The target was barstar (barnase inhibitor) from Comamonadaceae: MPITGPQYLIELHGVRDMDAFTSAFNTGLINAAGGHWGGNWDAFNDYLSWPAEDSYTLILDGWTSCNALGERDLAIFEGILASNPHVLVRLT

The starting antibody Fv, with each chain numbered sequentially, was: VH: EVQLVESGGGLVQPKGSLKLSCAASGFFFDVVSMNWVRQAPGKGLEWVARIQNMFKDYATYYADSVKDRFTISRDDSQSMLYLQMNNLKTEDTAMYYCVRIKISSSLEIIISGIRYWGQGTLVTVSA VL: DIQMTQSTSSLSASLGDRVTISCRASQDISDYLNWYQQKPDGTVKVLIYYADHLWSGVPSRFSGSGSGTDYSLTISNLEQEDIATYFCQQYKSNPYTFGGGTKLEIK

The two are predicted to dock like this:
């Protein structure tokens, strides 16, 4: 099924800590929306929620080599994505 | 291992009330949205109510058929989901399931939606 | 609320057949549609998400198609284990409503 809407590349190759993880999302998505994410998960949800009316794609490039998130943070990340179904995720 | 265990069902007369409970374990309950789904005998699945996680400010949604009669709630500190059912009608007779319905992201990603259903608890509403 | 309609409530087919189950939404759902399988013992599994993406571990004989308001689940080369009721569900907007189900029986 083709993906409609804009695509945002999040570069995660070798990303191994939260600071690098937040930097990747700032560079790939959040700075373009005029924001800055400092690592707070409520703020992350707010950034992903906009724009709520249209779908968009996050391309998580290098995800298999990314070990930045502990078990709890990974569950939060996944929970936020699941609560924002307009955000489509591709792993490369 | 993920477990969802429903309780609180039973036989009740019309206009009566029941409160269903669902005990969850084996996952980070506070980061997932939770649902009640019911299936009347010999009928299809009917979504009843949904409560979001803390990131969606615990927003609640109800099927029109139960709106203003049922209240969904959660206690994240105890990993419990609840359904308060008031003014029960015979058409509310069903097996009620506590359901972790994960709205999957597309593309076979790390966020796999694993659907978990409890065993169900039977609610019978009859005179 | 978005209503989901499965116009066929039951369907009989032979082993090895190809069947198509339809689902229609009352308004555009932009491919935010899942397909579920409920076995006779009551267990429910996700088969398809986002209209046409196979869930991990689901056999490739299942496929989804459609867009807008009209969607289909196709099961090719039917096997005995495919005896089940099949439900669509939209997740475009809350409440995430289900179709009424299509019961598949094998002759």
């Amino acid at each position: 099924m083709p993906i409609t809407g804009p695509q945002y590349l999040i570069e995660l190759h070798g990303v191994r800590d939260m600071d690098a993880f937040t930097s990747a999302f700032n560079t790939g998505l959040i700075n373009a929306a005029g924001g800055h994410w400092g690592g707070n998960w409520d703020a992350f949800n707010d950034y992903l929620s906009w724009p709520a009316e249209d779908s968009y794609t996050l391309i998580l490039d290098g995800w298999t080599s990314c070990n930045a998130l502990g078990e709890r943070d990974l569950a939060i990340f996944e929970g936020i994505l699941a609560s924002n179904p307009h955000v489509l995720v591709r792993l490369t | 291992e993920v477990q969802l265990v429903e309780s609180g069902g039973g036989l009740v007369q019309p206009k009566g009330s029941l409160k269903l409970s669902c005990a969850a374990s084996g996952f980070f309950f506070d980061v997932v949205s939770m649902n009640w789904v019911r299936q009347a005998p010999g009928k299809g699945l009917e979504w009843v109510a949904r409560i979001q996680n803390m990131f969606k400010d615990y927003a609640t949604y109800y099927a029109d058929s139960v709106k203003d009669r049922f209240t969904i709630s959660r206690d994240d500190s105890q990993s419990m989901l609840y359904l308060q059912m008031n003014n029960l009608k015979t058409e509310d007779t069903a097996m009620y399931y506590c359901v972790r319905i994960k709205i999957s992201s597309s593309l076979e990603i790390i966020i796999s939606g694993i659907r978990y259903w409890g065993q169900g608890t039977l609610v019978t509403v009859s005179a | 609320d978005i209503q989901m309609t499965q116009s066929t409530s039951s369907l009989s087919a032979s082993l090895g057949d190809r069947v198509t189950i339809s689902c229609r939404a009352s308004q555009d759902i932009s491919d935010y549609l899942n397909w579920y399988q409920q076995k006779p013992d009551g267990t429910v599994k996700v088969l398809i998400y986002y209209a046409d993406h196979l869930w991990s571990g689901v056999p490739s004989r299942f496929s989804g198609s459609g867009s807008g308001t009209d969607y289909s689940l196709t099961i090719s080369n039917l096997e005995q284990e495919d005896i089940a009721t099949y439900f669509c569900q939209q997740y475009k907007s809350n409440p995430y409503t289900f179709g009424g189900g299509t019961k598949l029986e094998i002759k």

All structures and mutation effects described here were computed rather than measured.

## Step 1: Heavy 28 and light 91

When heavy F28M and light Y91D went into the starting design, our first reference, predicted affinity fell sharply. Heavy F28 had rested against target E71, R72 and A75, and light Y91 against target P85. The variant could not be placed reliably, so there were no new contacts to read. Losing either ring, or putting a charge beside the proline, could have been responsible. Neither mutation was kept.

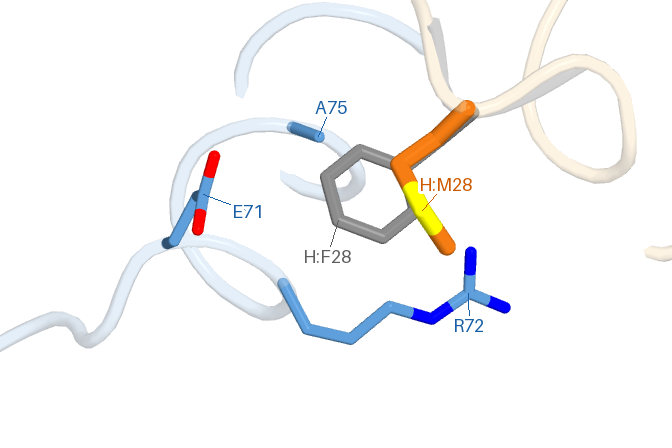
Heavy F28M overlaid on the reference pose by target E71, R72 and A75, with the old side chain gray, the new one orange and target residues blue. Only one of the repeated predictions is pictured each time, with dashes for its possible hydrogen bonds; the text counts only contacts that most of the models share.

## Step 2: Heavy 30 and 55, light 32

With heavy D30Y, heavy F55K and light Y32W, modelled recognition deteriorated severely. Heavy D30 had formed a salt bridge with target R72, heavy F55 had nestled among target W41, D42, N45, I76 and I80, and light Y32 had met target P85 and H86. No dependable pose emerged. Tyrosine cannot replace a salt bridge, and lysine seems ill suited to a largely hydrophobic patch, but the effects could not be separated. The reference stood.

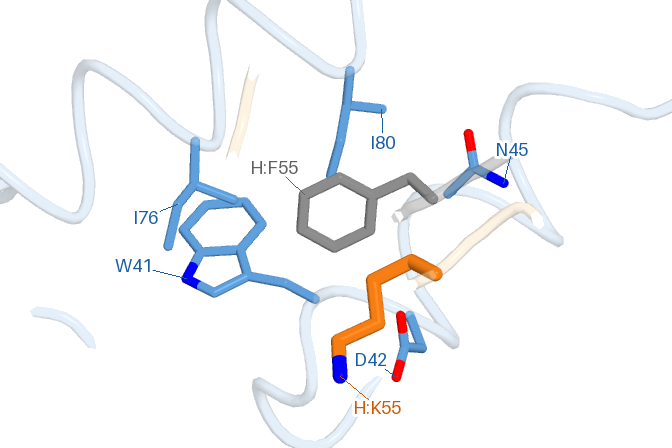
Heavy F55K overlaid on the reference pose among target W41, D42, N45, I76 and I80.

## Step 3: Heavy 52 and light 32

Predicted affinity following heavy Q52E and light Y32R turned out higher. Where the tyrosine had simply leaned on target P85 and H86, light R32 hydrogen-bonded to their backbone and still lay against H86. Arginine's reach and donor groups suit exposed carbonyls, which may explain the gain. Heavy 52 only grazed target S83 before and after, while heavy S33 acquired a hydrogen bond to that serine. Both mutations entered the reference.

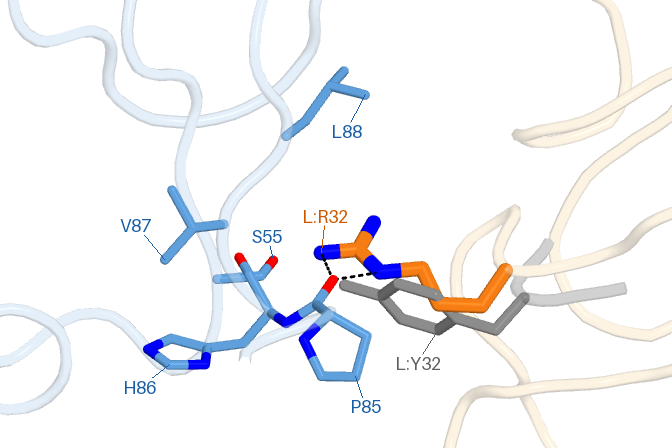
Light Y32R with target S55 and P85 through L88.

## Step 4: Heavy 55, 56 and 110

The binder with heavy F55M, K56H and I110R was a much weaker predicted hit than the reference. Heavy F55 had covered the patch around target W41, heavy K56 had lain along target S83 and hydrogen-bonded to N84, and heavy I110 had brushed target W63, L74 and E78. The variant's placement was too uncertain to interpret. Losing both a broad ring and a long hydrogen-bond donor from CDR-H2 plausibly hurt, though the new arginine may have too. All were dropped.

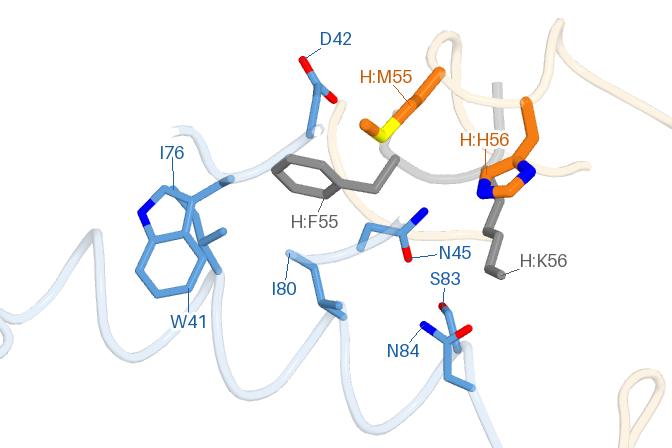
Heavy F55M and K56H overlaid on the reference pose near target W41, I76, I80, S83 and N84.

## Step 5: Heavy 101, 111 and 112

When heavy I101T, I111Y and S112P were introduced, computed affinity rose. The pose shifted: heavy P112 settled against target A82 and heavy T101 just reached it, where neither predecessor had held a contact. Heavy 111 let go of target E78, which heavy I103 took up. Heavy N53 lost its hydrogen bond to target S83, and heavy S106 and L107 left target V89 and E78, respectively. Proline restricts the backbone, so a reshaped CDR-H3 is a reasonable reading, although no mutation was tested alone. This became the reference.

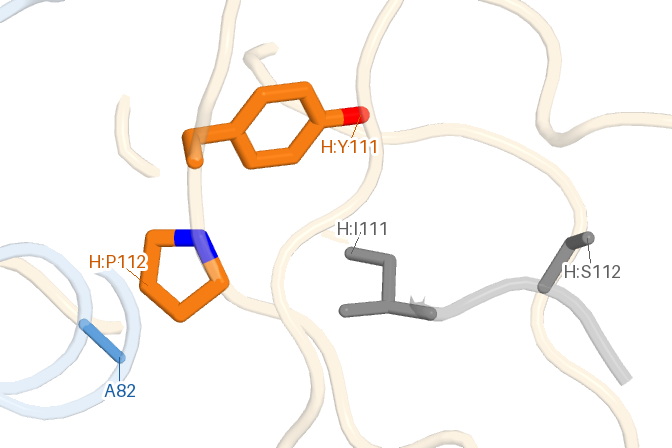
Heavy I111Y and S112P near target A82, with the previous binder overlaid on the new pose.

## Step 6: Heavy 101, 110 and 111

Once heavy T101I, I110L and Y111F were made, predicted recognition deteriorated. In the reference, heavy I110 had come to share a main-chain hydrogen bond with target V89 and to sit against V89 and L91. The pose now moved again, and heavy L110 met target L74 instead. Heavy N53 and L107 recovered their earlier contacts, while heavy E52 lost a hydrogen bond to target S83 and heavy I103 left target E78. Disengaging from the target strand probably contributed to the decline. The reference was retained.

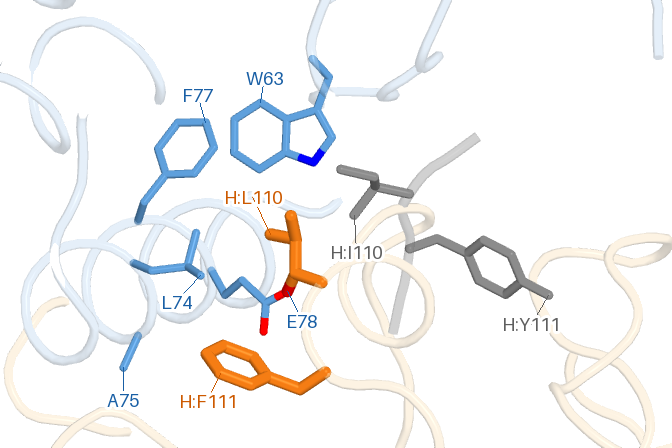
Heavy I110L and Y111F near target W63, L74 and E78, with the previous binder overlaid on the new pose.

## Step 7: Heavy 103, light 52 and 53

Modelled affinity after heavy I103V, light D52S and light H53Y came out higher. The smaller heavy V103 kept target E78 and A82 and added L81, perhaps by sitting closer to the helix. Light Y53 hydrogen-bonded to target R90, whereas the shorter histidine had lacked a lasting partner in the reference. Light S52 gave up only a glancing contact with target M1. Either new interaction could have helped, and all three mutations were carried forward.

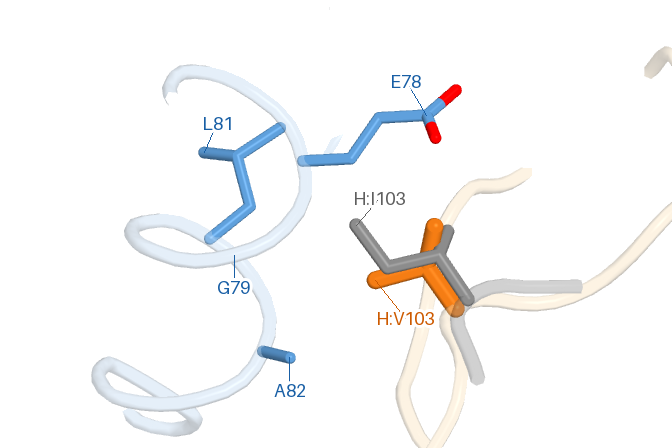
Heavy I103V with target E78, G79, L81 and A82.

## Step 8: Heavy 108 and 110, light 96

Carrying heavy E108S, heavy I110L and light Y96W, the binder was a weaker predicted hit. The main-chain bonds from heavy 108 to target L91 and from heavy 110 to target V89 survived, but the leucine lost isoleucine's contact with target L81. Light 96 lost its faint touch on target P85, while heavy Y111 gained a hydrogen bond to that residue's backbone. These modest changes did not clearly explain the result, and the reference stayed.

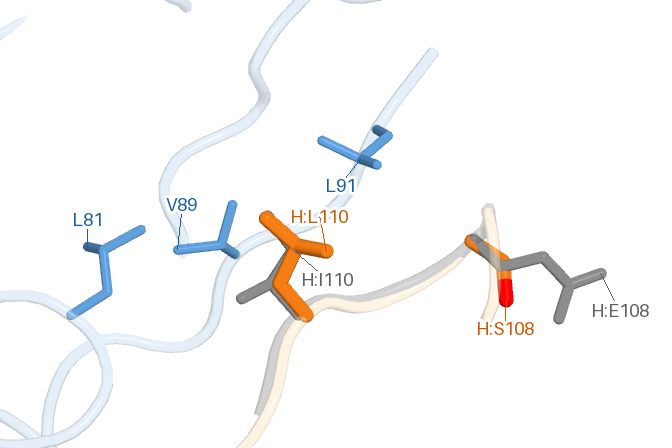
Heavy I110L and E108S with target L81, V89 and L91.

## Step 9: Heavy 107, 109 and 110, light 91

When heavy L107T, I109W and I110L went in with light Y91L, predicted affinity rose. Heavy I109 had reached only target L88, but the tryptophan spread across T57, L88, V89 and R90, as a broad ring can on the face of a sheet. Heavy L110 kept its hold on the strand and traded target L81 for W63. Heavy 107 still only skimmed target L91, and light 91 lost a marginal contact with target P85.

Heavy Y111 and light R32 also closed onto target L88, although heavy P112 left target A82 and light Y53 lost its bond to target R90. The tryptophan is an attractive explanation, but it was not isolated. The whole set joined the reference.

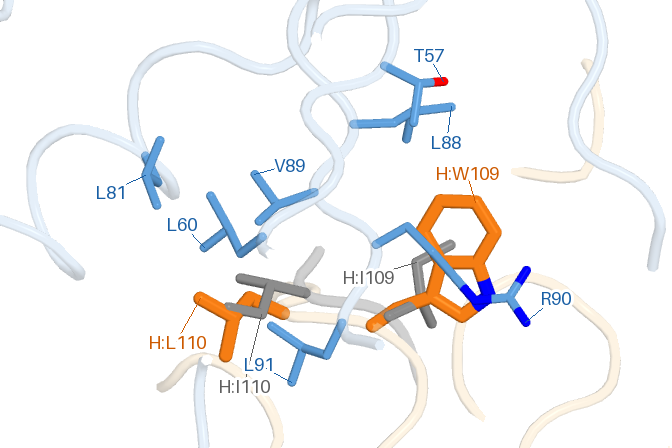
Heavy I110L and I109W with target T57, L81 and L88 through L91.

## Step 10: Heavy 33 and 108

With heavy S33N and E108T in place, computed recognition worsened. Heavy S33 had hydrogen-bonded to target S83, whereas the larger asparagine merely brushed A82 and S83. Heavy T108 preserved the main-chain bond to target L91. The lost serine bond was the visible cost, though removing a negative charge near target R90 may also have mattered. Neither mutation was retained.

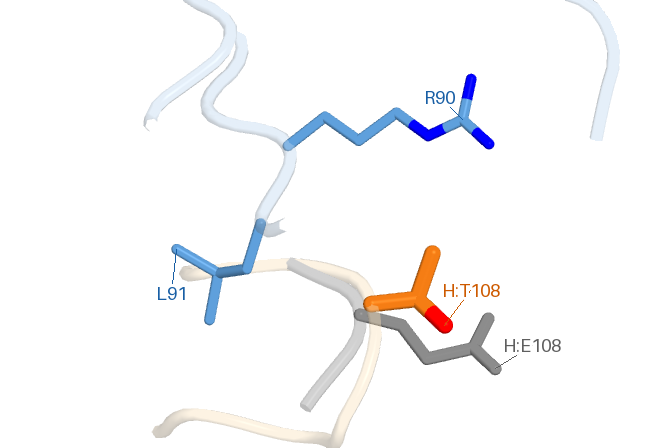
Heavy E108T beside target R90 and L91.

## Step 11: Heavy 31, 50, 56 and 109

Expected affinity following heavy V31M, R50Q, K56Y and W109L turned out far lower. Heavy V31 had fitted against target A75 and I76, and heavy R50 had lightly touched target A82 and S83. Heavy K56 had held target S83 and N84, and heavy W109 had covered the sheet. No trustworthy arrangement was found for the variant, so crowding at the helix, a lost hydrogen bond and reduced sheet coverage all remained conjectures. The reference was unchanged.

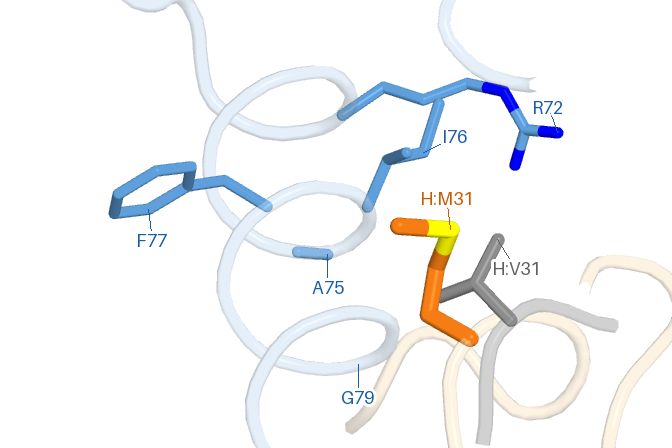
Heavy V31M overlaid on the reference pose near target R72, A75, I76 and G79.

## Step 12: Heavy 28, 56, 102 and 111

The binder bearing heavy F28L, K56R, K102Y and Y111F was predicted to be a much weaker hit. Heavy L28 kept target R72 but lost E71 and A75. Heavy Y102 gave up the salt bridge to target E78, and heavy F111 came away from target L88. Heavy R56 preserved the lysine's contacts and added a bond to the backbone of target S83, and heavy P112 regained target A82. The lost packing and charge pairing apparently outweighed these additions, and the set was discarded.

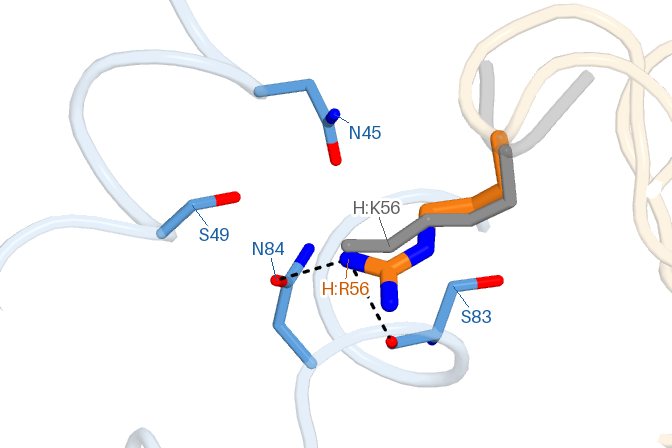
Heavy K56R with target N45, S49, S83 and N84.

## Step 13: Heavy 54, 108 and 109

When heavy M54E, E108S and W109I were put in, modelled affinity fell steeply. Heavy M54 had grazed target R72, but the glutamate sat near target D42, where repulsion is likely. Heavy I109 reached only target L88, surrendering the tryptophan's wider footprint, while heavy S108 kept its main-chain bond. Light R32 left target L88. New contacts from heavy V103 to target L81 and heavy Y111 to target P85 evidently did not compensate. The reference held.

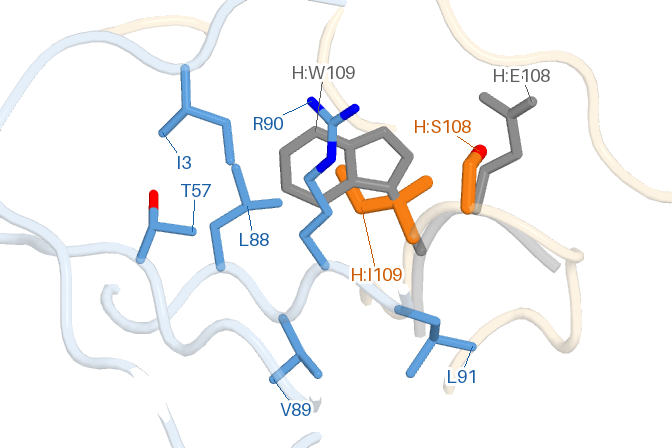
Heavy W109I and E108S with target I3, T57 and L88 through L91.

## Step 14: Heavy 106, light 52 and 96

Once heavy S106V, light S52R and light Y96K were made, predicted recognition deteriorated greatly. Heavy 106 and light 96 lost faint contacts with target L91 and P85, respectively, and light 52, previously free, just reached target M1. Heavy Y111 left target L88. Yet heavy N53 bonded to the backbone of target G79, heavy E108 formed a salt bridge with target R90, and heavy P112 met target A82. The contacts did not account for so large a drop. None of the mutations was kept.

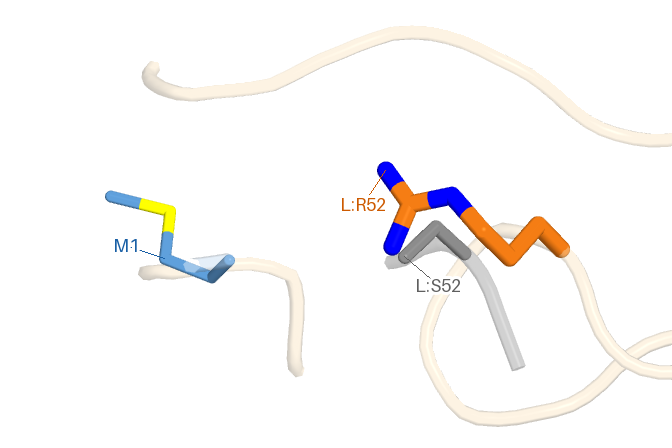
Light S52R beside target M1.

## Step 15: Heavy 110 and 111, light 52

Computed affinity following heavy L110Y, heavy Y111Q and light S52N proved lower. Heavy Y110 stayed on target V89 and L91, main-chain bond included, but exchanged W63 for E78 and L81. Heavy Q111 lost the ring's contact with target L88, and light 52 had no stable partner either way. A poorer fit for the bulkier residue at heavy 110, or less cover over target L88, could explain it. These mutations were left out.

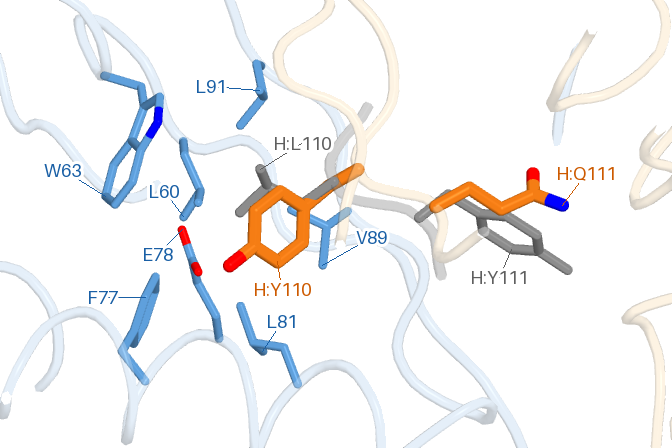
Heavy L110Y and Y111Q with target W63, E78, L81, V89 and L91.

## The resulting design

The best design came from step 9 and was predicted to bind far better than the start, with a confidently modelled interface. It carried heavy Q52E, I101T, I103V, L107T, I109W, I110L, I111Y and S112P, with light Y32R, D52S, H53Y and Y91L.

Its sequence was: VH: EVQLVESGGGLVQPKGSLKLSCAASGFFFDVVSMNWVRQAPGKGLEWVARIENMFKDYATYYADSVKDRFTISRDDSQSMLYLQMNNLKTEDTAMYYCVRTKVSSSTEWLYPGIRYWGQGTLVTVSA VL: DIQMTQSTSSLSASLGDRVTISCRASQDISDRLNWYQQKPDGTVKVLIYYASYLWSGVPSRFSGSGSGTDYSLTISNLEQEDIATYFCQQLKSNPYTFGGGTKLEIK

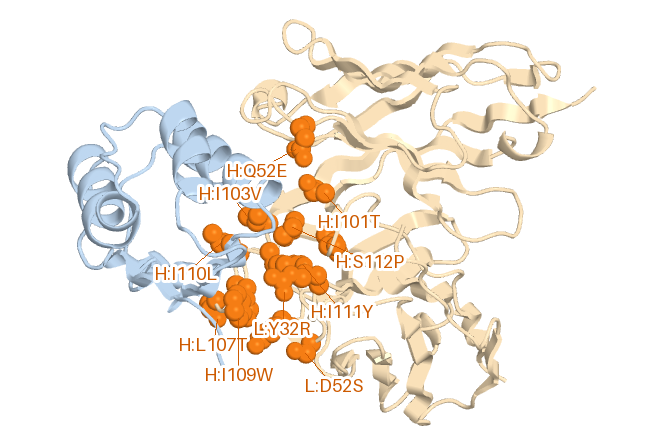
The whole final complex, with the target pale blue, the binder pale orange and side chains that differ from the start as orange spheres.

## What this target wants

Along the target's helices, the predictions favored phenylalanine at heavy 28 and 55 and a compact hydrophobic residue at heavy 31 and 103. Complementary charges accompanied that packing, with heavy D30 facing target R72 and heavy K102 facing target E78. Heavy S33, E52 and K56 supplied hydrogen bonds around target S83 and N84.

At the target's last strand, they favored CDR-H3 pairing through the backbone of heavy 108 and 110, with glutamate at 108, tryptophan at 109 and an aliphatic residue at 110. Leucine there appeared in both gains and losses, so it was not shown to beat isoleucine. Heavy Y111, light R32 and light Y50 gathered around target L88.

The predictions went against designs that removed the rings at heavy 28, 55 or 109, replaced heavy K56, E108 or Y111, gave up either salt bridge, or put an acid near target D42. Because mutations always came in groups, each single-residue preference is an inference. The broader preference was for a binder that kept its hold on the helices while laying CDR-H3 along the strand.